# Designing a nanobody against a 4'-phosphopantetheinyl transferase

The target is a 4'-phosphopantetheinyl transferase superfamily protein from Mycoplasmatota.

Target sequence, possibly a single domain: MNIGVDLVELNRFSSKNEKFFKRFMHEEEFAKFSQLNSKNQKIVYAASIWGIKEAMFKADNNYAKFAEFYIQRDENDQFWVHPNFDITISHTGRLLVAIVSKKNK

Starting nanobody, numbered sequentially along the chain: EVQLVESGGGVVQPGGSLRLSCVASRIDVELLRIAWYRQTPGNQRDWLATINLLDSRRYADSVKGRFTVSRDNAKNTVYLQMNSLRPEDTALYYCRDYYYDYWGQGTLVTVSS

The predicted pose of the binder on its target:
Amino acid sequence: MNIGVDLVELNRFSSKNEKFFKRFMHEEEFAKFSQLNSKNQKIVYAASIWGIKEAMFKADNNYAKFAEFYIQRDENDQFWVHPNFDITISHTGRLLVAIVSKKNK
Amino acid sequence: EVQLVESGGGVVQPGGSLRLSCVASRIDVELLRIAWYRQTPGNQRDWLATINLLDSRRYADSVKGRFTVSRDNAKNTVYLQMNSLRPEDTALYYCRDYYYDYWGQGTLVTVSS
């Protein structure tokens, strides 16, 4: 089964520094992260990137070098998209869940 | 260049315990995904346990409940605590990082009467 899931506690990102975020964010993702004005927006963005990439790694271990690839937004900036995965996230309270499904395999 | 060095192997009786260490150099271990593997002669390396950057831990079914992986950032070290050891746990034990694909040289564990 080519499905990956990750459950993320949002609070895990509130005390992390730039060096930590750059470990799993592609340069373009970190640039967008840095432009967010709200601490809550930054935390949700970081948790989304981490959760999606961890779920992708669980589904396909070739996706181990998180800073070397990026996750796109669709044309309306509503959904996370990747050419090789279907992606969905949901968050409530202090938790975020990311689910990915590998396409064509 | 990043280096991983395993230590803590030795000879132990069945039912005994050992703690293996994987010391990282030239990079903070908190920034790595580290896994433990073991290998017997003539066989592939078997995955045992993994710890990620957020301290989430995963285990192979064969060691779940007996082995525990942990990290000490102050000592730049990942540990594998091995309890209730059995003769079939006799192997050369390696740590591996997934970011640079580096392996340590291994530390030998022998479980025998």

All structures and outcomes here are computed predictions, and none has been checked by experiment.

## Candidate 1

What happens when the binder's Tyr98, in CDR3, changes to Leu?

Result: The candidate ranks far lower than the starting design, which remains the running best. Tyr98 rests against the target's Phe57 and Ala64, whereas the Leu version has no reliable binding pose. The broad aromatic ring may provide support that this design needs.

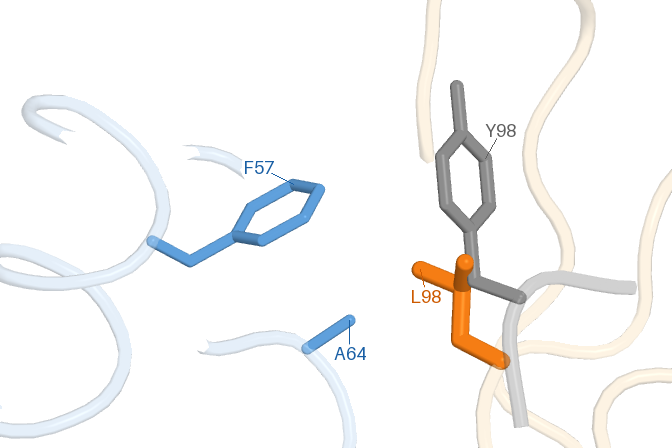
Tyr98 to Leu beside Phe57 and Ala64, with the old side chain gray, the new one orange and target residues blue. These views use one predicted model apiece and draw its polar contacts as dashes; the discussion ignores those that don't recur across predictions.

## Candidate 2

How does the binder respond to Asp55 to Ile in CDR2?

Result: The predicted effect is negative, and the change is dropped. Asp55 only grazes the target's Arg12, yet with Ile the binder cannot be placed with confidence. So faint a contact does not explain the loss.

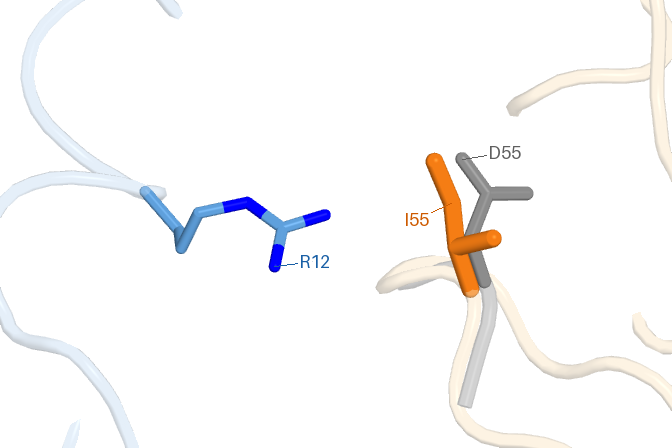
Asp55 to Ile near the target's Arg12.

## Candidate 3

What comes of pairing Arg33 to Tyr in CDR1 with Ser56 to Asp in CDR2?

Result: The pair is expected to enhance affinity and becomes the running best. Arg33 forms a salt bridge with the target's Glu54 and lies against Phe57. Tyr33 hydrogen-bonds to Glu54 instead, keeps the Phe57 contact and also reaches Phe66. Ser56 has no lasting partner, while Asp56 pairs its negative charge with the target's Arg12.

Elsewhere, the binder's Leu53 and Leu54 gain aromatic neighbours, and its Leu31 loses contacts. Either the wider packing or the new salt bridge could account for the gain.

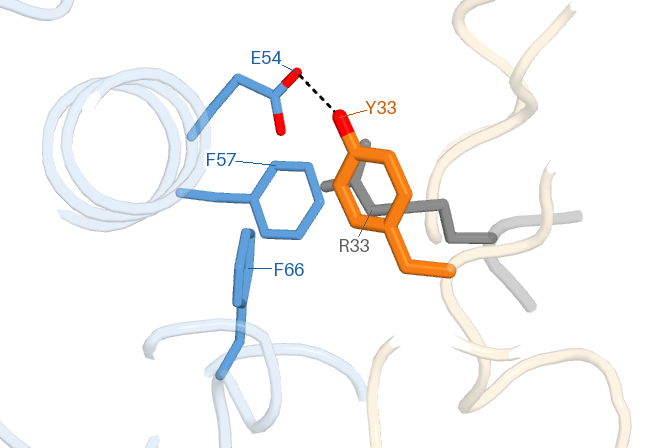
Arg33 to Tyr among the target's Glu54, Phe57 and Phe66.

## Candidate 4

How does the new running best fare with Tyr98 to Asn?

Result: It ranks lower, so Tyr stays. The ring lies against the target's Phe57 and Asn61, but the small, polar Asn only skims Phe57, Ala64 and Lys65. The pose shifts, and the binder's Leu53 and Leu54 lose the target's Phe66 and Phe24, although other contacts form. Asn probably offers too little nonpolar surface for Phe57.

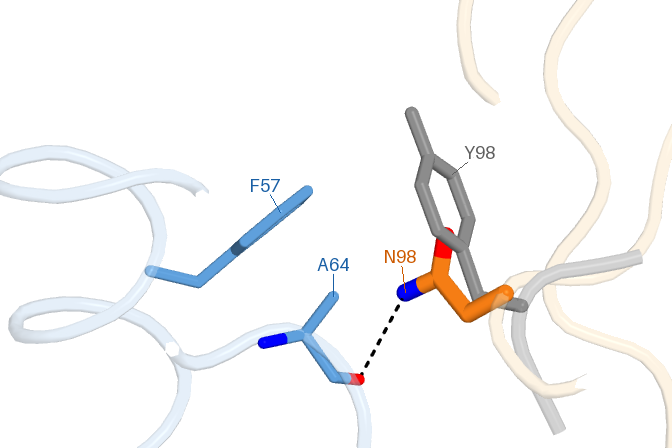
Tyr98 to Asn near the target's Phe57 and Ala64, with the old binder laid onto the new pose.

## Candidate 5

What does Tyr98 to Leu do now that the binder carries Tyr33 and Asp56?

Result: The predicted effect is strongly negative, and the running best stands. Leu98 keeps the target's Phe57, trades Asn61 for Ala64 and makes a backbone hydrogen bond with Lys65. However, the binder shifts: its Tyr33 leaves Phe57, and its Leu53 and Leu54 again lose Phe66 and Phe24. The cost may lie in this wider rearrangement.

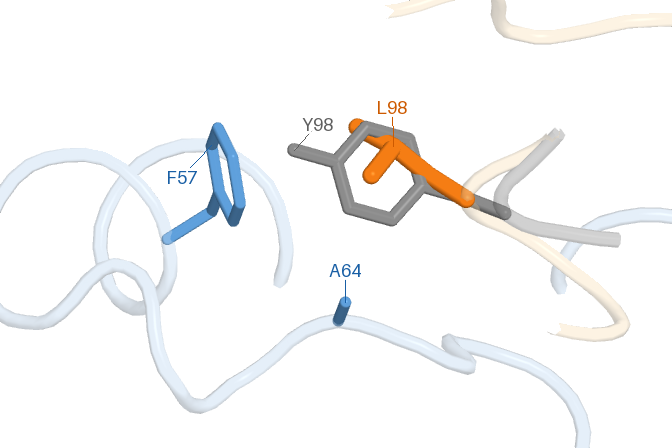
Tyr98 to Leu by the target's Phe57 and Ala64, with the old binder overlaid on the new pose.

## Candidate 6

What follows from Leu53 to Asp in CDR2 together with Tyr99 to Gln in CDR3?

Result: The pair is expected to reduce affinity sharply and is discarded. In the running best, Leu53 sits against the target's Trp50 and Phe66, and Tyr99 against Lys65. The candidate has no dependable pose. Placing a charge among aromatic rings is a plausible cause, but Gln99 may contribute too.

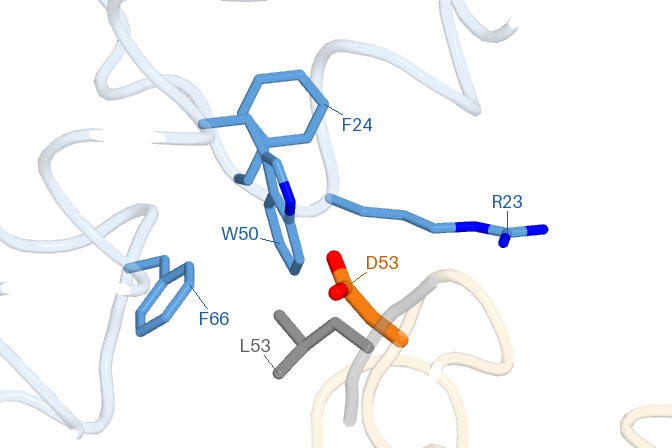
Leu53 to Asp near the target's Arg23, Phe24, Trp50 and Phe66, with the candidate laid onto the earlier pose.

## Candidate 7

What is the effect of Tyr99 to Leu alone?

Result: The candidate ranks higher and takes over as the running best. Where Tyr99 leans on the target's Lys65, Leu99 nestles against Arg23 and Phe66 in a shifted pose. Leucine probably suits both the phenyl ring and arginine's hydrocarbon stem.

The binder's CDR1 also gains, with Ile27 meeting Arg23 and Leu31 recovering Lys19 and Phe20. Its Leu53 and Leu54 give up some aromatic contacts in exchange.

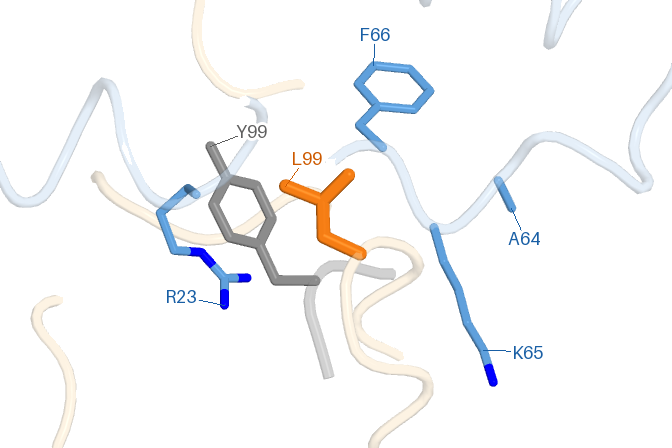
Tyr99 to Leu among the target's Arg23, Ala64, Lys65 and Phe66, with the old binder laid onto the new pose.

## Candidate 8

How does Asn52 to Ala in CDR2 affect the binder?

Result: A large drop in affinity is predicted, so Asn stays. Asn52 touches the target's Trp50 and hydrogen-bonds to Glu54. Ala keeps the Trp50 contact but cannot make that bond, which suggests that the polar interaction matters greatly.

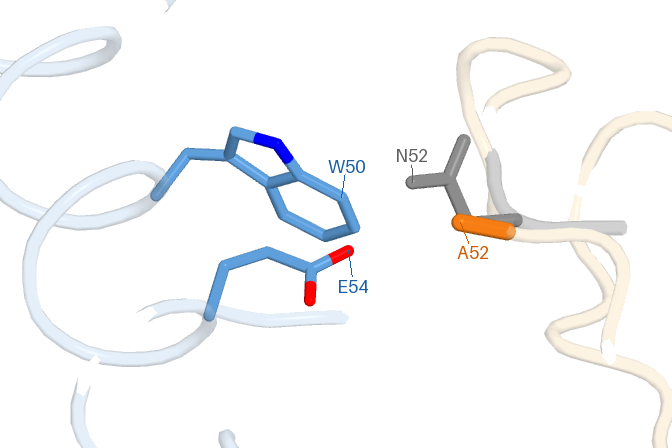
Asn52 to Ala beside the target's Trp50 and Glu54.

## Candidate 9

And what about Asn52 to Val?

Result: This candidate also ranks far lower and is set aside. No trustworthy pose emerges. Val is closer to Asn in size, but like Ala it has no side-chain donor for the target's Glu54, so bulk alone seems insufficient.

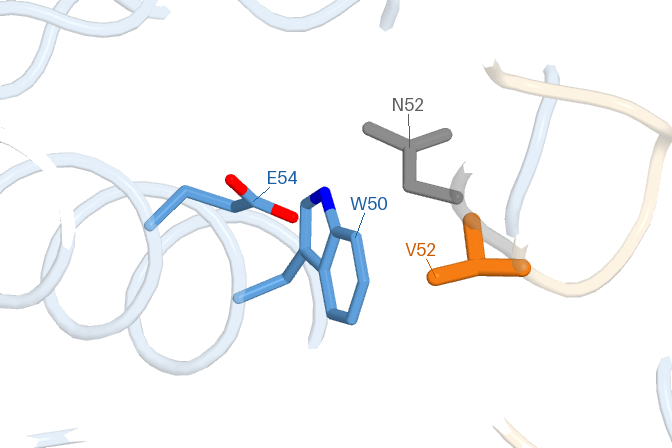
Asn52 to Val beside the target's Trp50 and Glu54.

## Candidate 10

What does Leu53 to Ile do in CDR2?

Result: The predicted effect is negative, and Leu is kept. Ile retains Leu's contacts with the target's Phe20 and Trp50 and adds Phe24, while the binder's Tyr33 loses Phe57. The contacts give no clear explanation, though branching nearer the backbone may fit less well.

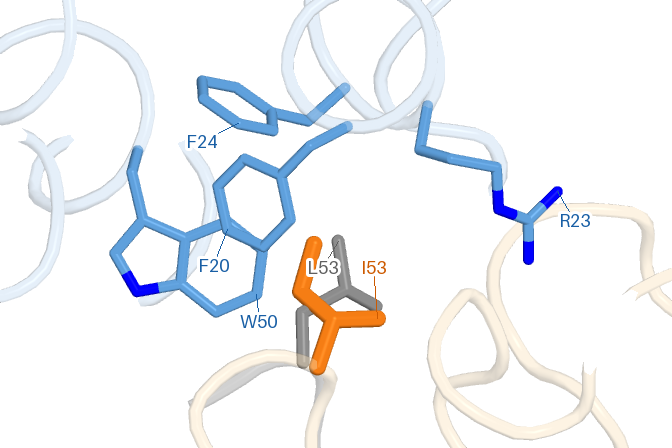
Leu53 to Ile among the target's Phe20, Arg23, Phe24 and Trp50.

## Candidate 11

How do Leu53 to Ala and Leu54 to Tyr work together in CDR2?

Result: They rank far lower than the running best, and neither is kept. Leu53 covers the target's Phe20 and Trp50, while Leu54 meets Arg12, Phe13 and Trp50 and hydrogen-bonds to Arg12 through its backbone. With both replaced, the pose becomes uncertain. Ala could leave a gap, Tyr could crowd the site, or both.

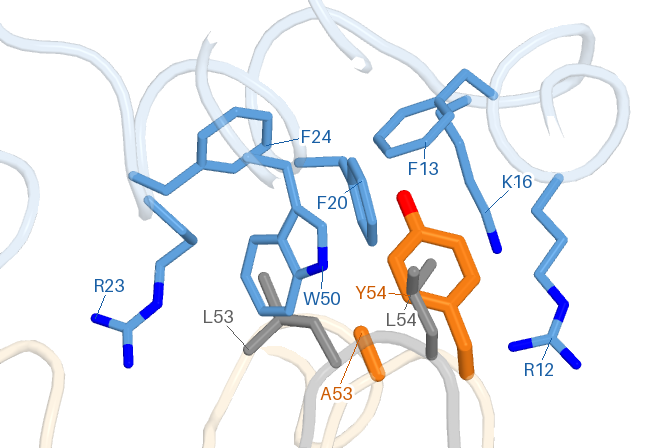
Leu53 to Ala and Leu54 to Tyr near the target's Arg12, Phe13, Phe20 and Trp50, with the candidate laid onto the earlier pose.

## Candidate 12

What happens when Glu30 to Asp in CDR1 accompanies Tyr98 to Leu in CDR3?

Result: The candidate ranks about level, and the running best is unchanged. Glu30 just brushes the target's Phe20, and Asp30 has no stable contact. Leu98 preserves Tyr's contact with Phe57 and adds a backbone hydrogen bond with Lys65.

Unlike before, Leu98 is tolerated. The surrounding sequence, now including Leu99 and Asp30, appears to affect what this position accepts.

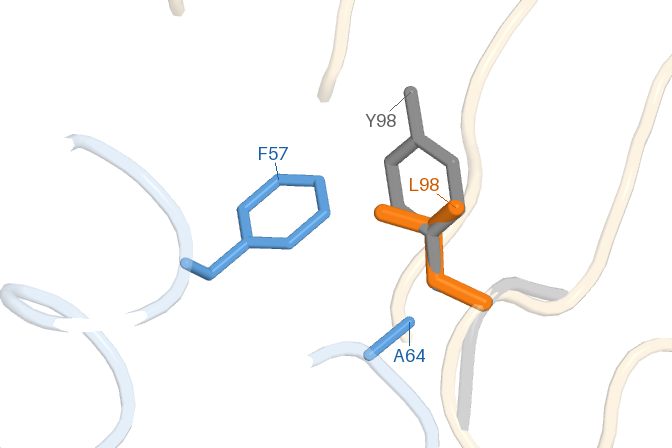
Tyr98 to Leu next to the target's Phe57 and Ala64.

## Candidate 13

What is the outcome of Asp55 to Gly in CDR2 plus Leu99 to Phe in CDR3?

Result: The predicted effect is neutral, and the pair is not adopted. Asp55 has no persistent partner, and Gly55 hardly reaches the target's Arg12. Phe99 meets Arg23 and Phe66 just as Leu does, although the binder's Ile27 and Asp97 lose their hold on Arg23. Another hydrophobic side chain thus seems acceptable at position 99.

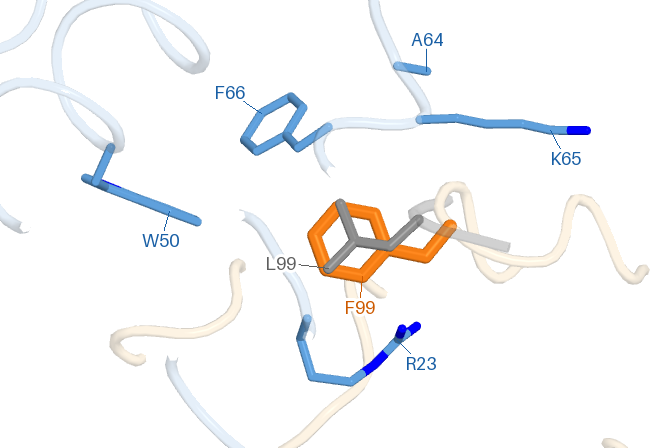
Leu99 to Phe among the target's Arg23, Trp50, Ala64, Lys65 and Phe66.

## Candidate 14

Within CDR3, what do Tyr98 to Phe and Leu99 to Glu bring?

Result: Together they are expected to reduce affinity, so both are dropped. Phe98 keeps the target's Phe57 and adds Ala64. Glu99 gives up Leu's packing with Arg23 and Phe66 and sits near the target's Glu68, another negative charge. Lost packing and repulsion are likely causes, though neither change is tested alone.

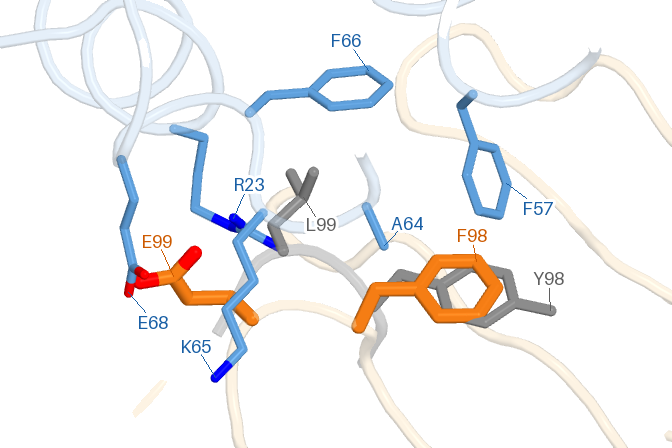
Tyr98 to Phe and Leu99 to Glu near the target's Arg23, Phe57, Ala64, Phe66 and Glu68.

## Candidate 15

How does the binder take Leu31 to Ile in CDR1 with Leu54 to Met in CDR2?

Result: The candidate ranks lower, and both leucines stay. Ile31 holds on to the target's Phe20 and Arg23 but loses Lys19. Met54 keeps Leu's contacts and adds Phe20. The missing Lys19 contact or methionine's greater flexibility might be responsible; the pairing leaves this open.

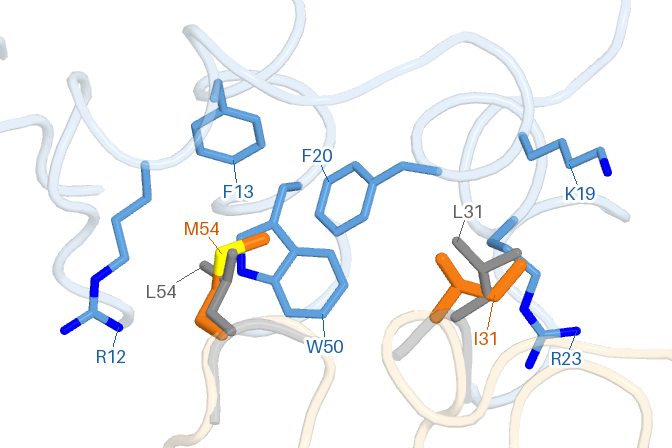
Leu31 to Ile and Leu54 to Met by the target's Arg12, Phe13, Lys19, Phe20, Arg23 and Trp50.

## Candidate 16

What results from Tyr100 to Asp in CDR3?

Result: The predicted effect is positive, making this the running best. Tyr100 has only glancing contact with the target's Lys22, Arg23 and Ala67, whereas Asp100 forms a salt bridge with Arg23. Replacing a little-used ring with a complementary charge probably drives the gain. The binder's Tyr98 also gains a backbone hydrogen bond with Lys65, while its Tyr33 loses Phe57.

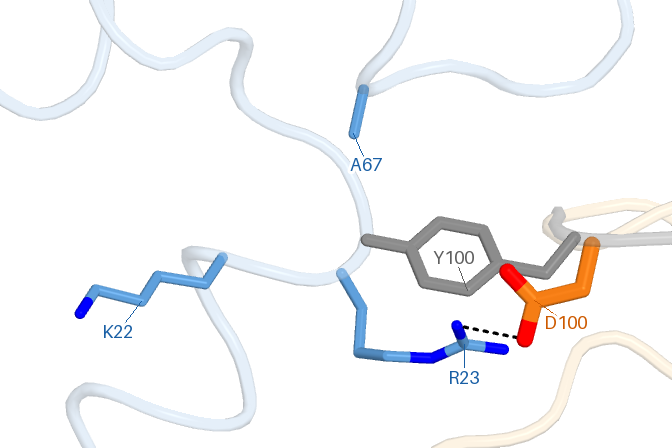
Tyr100 to Asp near the target's Lys22, Arg23 and Ala67.

## Candidate 17

What does Tyr33 to Asn mean for CDR1?

Result: It is expected to reduce affinity greatly, so Tyr remains. Asn33 still touches the target's Trp50 and hydrogen-bonds to Glu54, but lacks the ring's packing against Glu54 and Phe66. The binder's Asn52 also loses its bond to Glu54, and new hydrogen bonds elsewhere do not compensate. The ring appears both to fill space and to steady its neighbours.

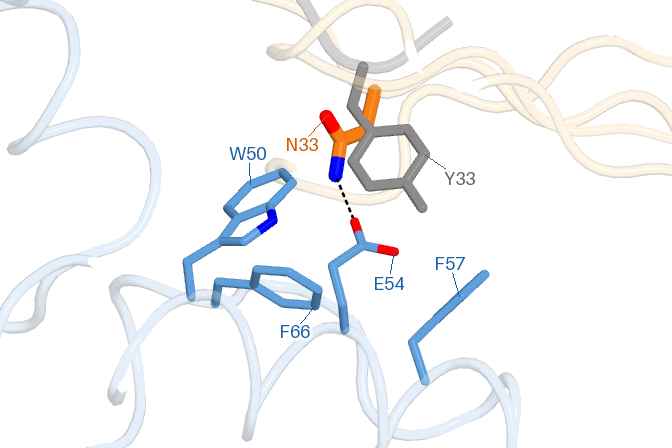
Tyr33 to Asn among the target's Trp50, Glu54, Phe57 and Phe66.

## Candidate 18

How does Glu30 to Ser in CDR1 compare?

Result: Predicted affinity is essentially unchanged, and Glu stays. Neither side chain engages the target consistently, which fits a position that contributes little.

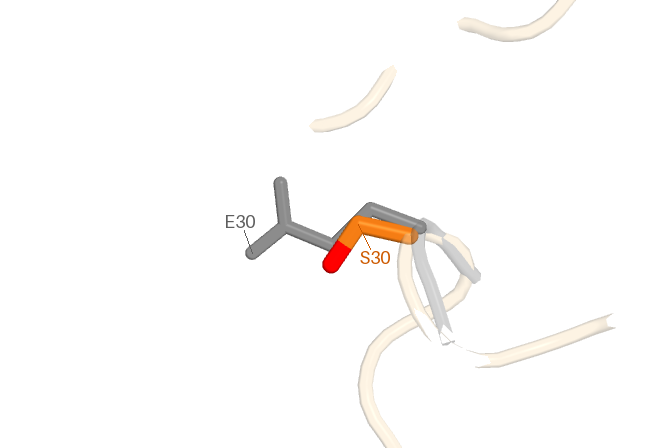
Glu30 to Ser, with no target residue close enough to draw.

## The final design

Candidate 16 is the overall best. It carries Arg33 to Tyr, Ser56 to Asp, Tyr99 to Leu and Tyr100 to Asp, ranks far higher than the starting design, and has a confidently predicted interface.

Final sequence: EVQLVESGGGVVQPGGSLRLSCVASRIDVELLYIAWYRQTPGNQRDWLATINLLDDRRYADSVKGRFTVSRDNAKNTVYLQMNSLRPEDTALYYCRDYLDDYWGQGTLVTVSS

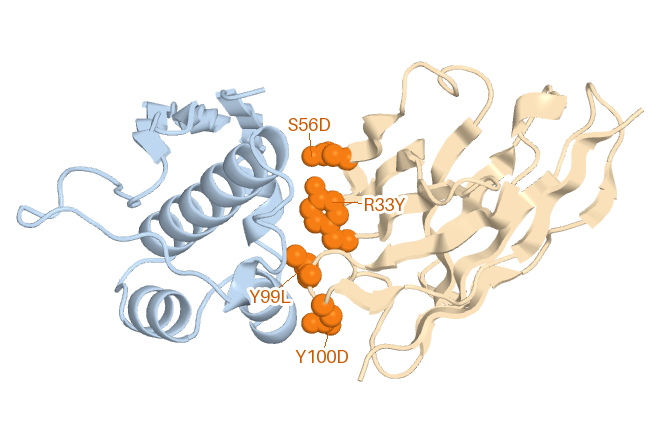
The final complex, with the target pale blue, the binder pale orange and the changed side chains as orange spheres.

## What this target wants from a binder

The predictions favor hydrophobic cover for the target's helical aromatic residues Phe13, Phe20, Trp50, Phe57 and Phe66. Leucines at binder positions 31, 53, 54 and 99 supply much of it, with Phe apparently acceptable at 99. Tyr is the safest choice at binder position 98, against Phe57, since tolerance for Leu depends on context.

The target's Glu54 is best served by hydrogen bonds from the binder's Asn52 and Tyr33, the latter also contributing its ring. Acidic binder residues suit the target's arginines: Asp56 for Arg12, and Asp97 and Asp100 for Arg23. Binder position 30 appears permissive.

The predictions argue against nonpolar replacements for the binder's Asn52, Asn at 33 or 98, and Ile at 53 or 55. On the weaker evidence of paired changes, they also discourage acidic residues at 53 and 99, where the binder needs to pack against aromatic rings.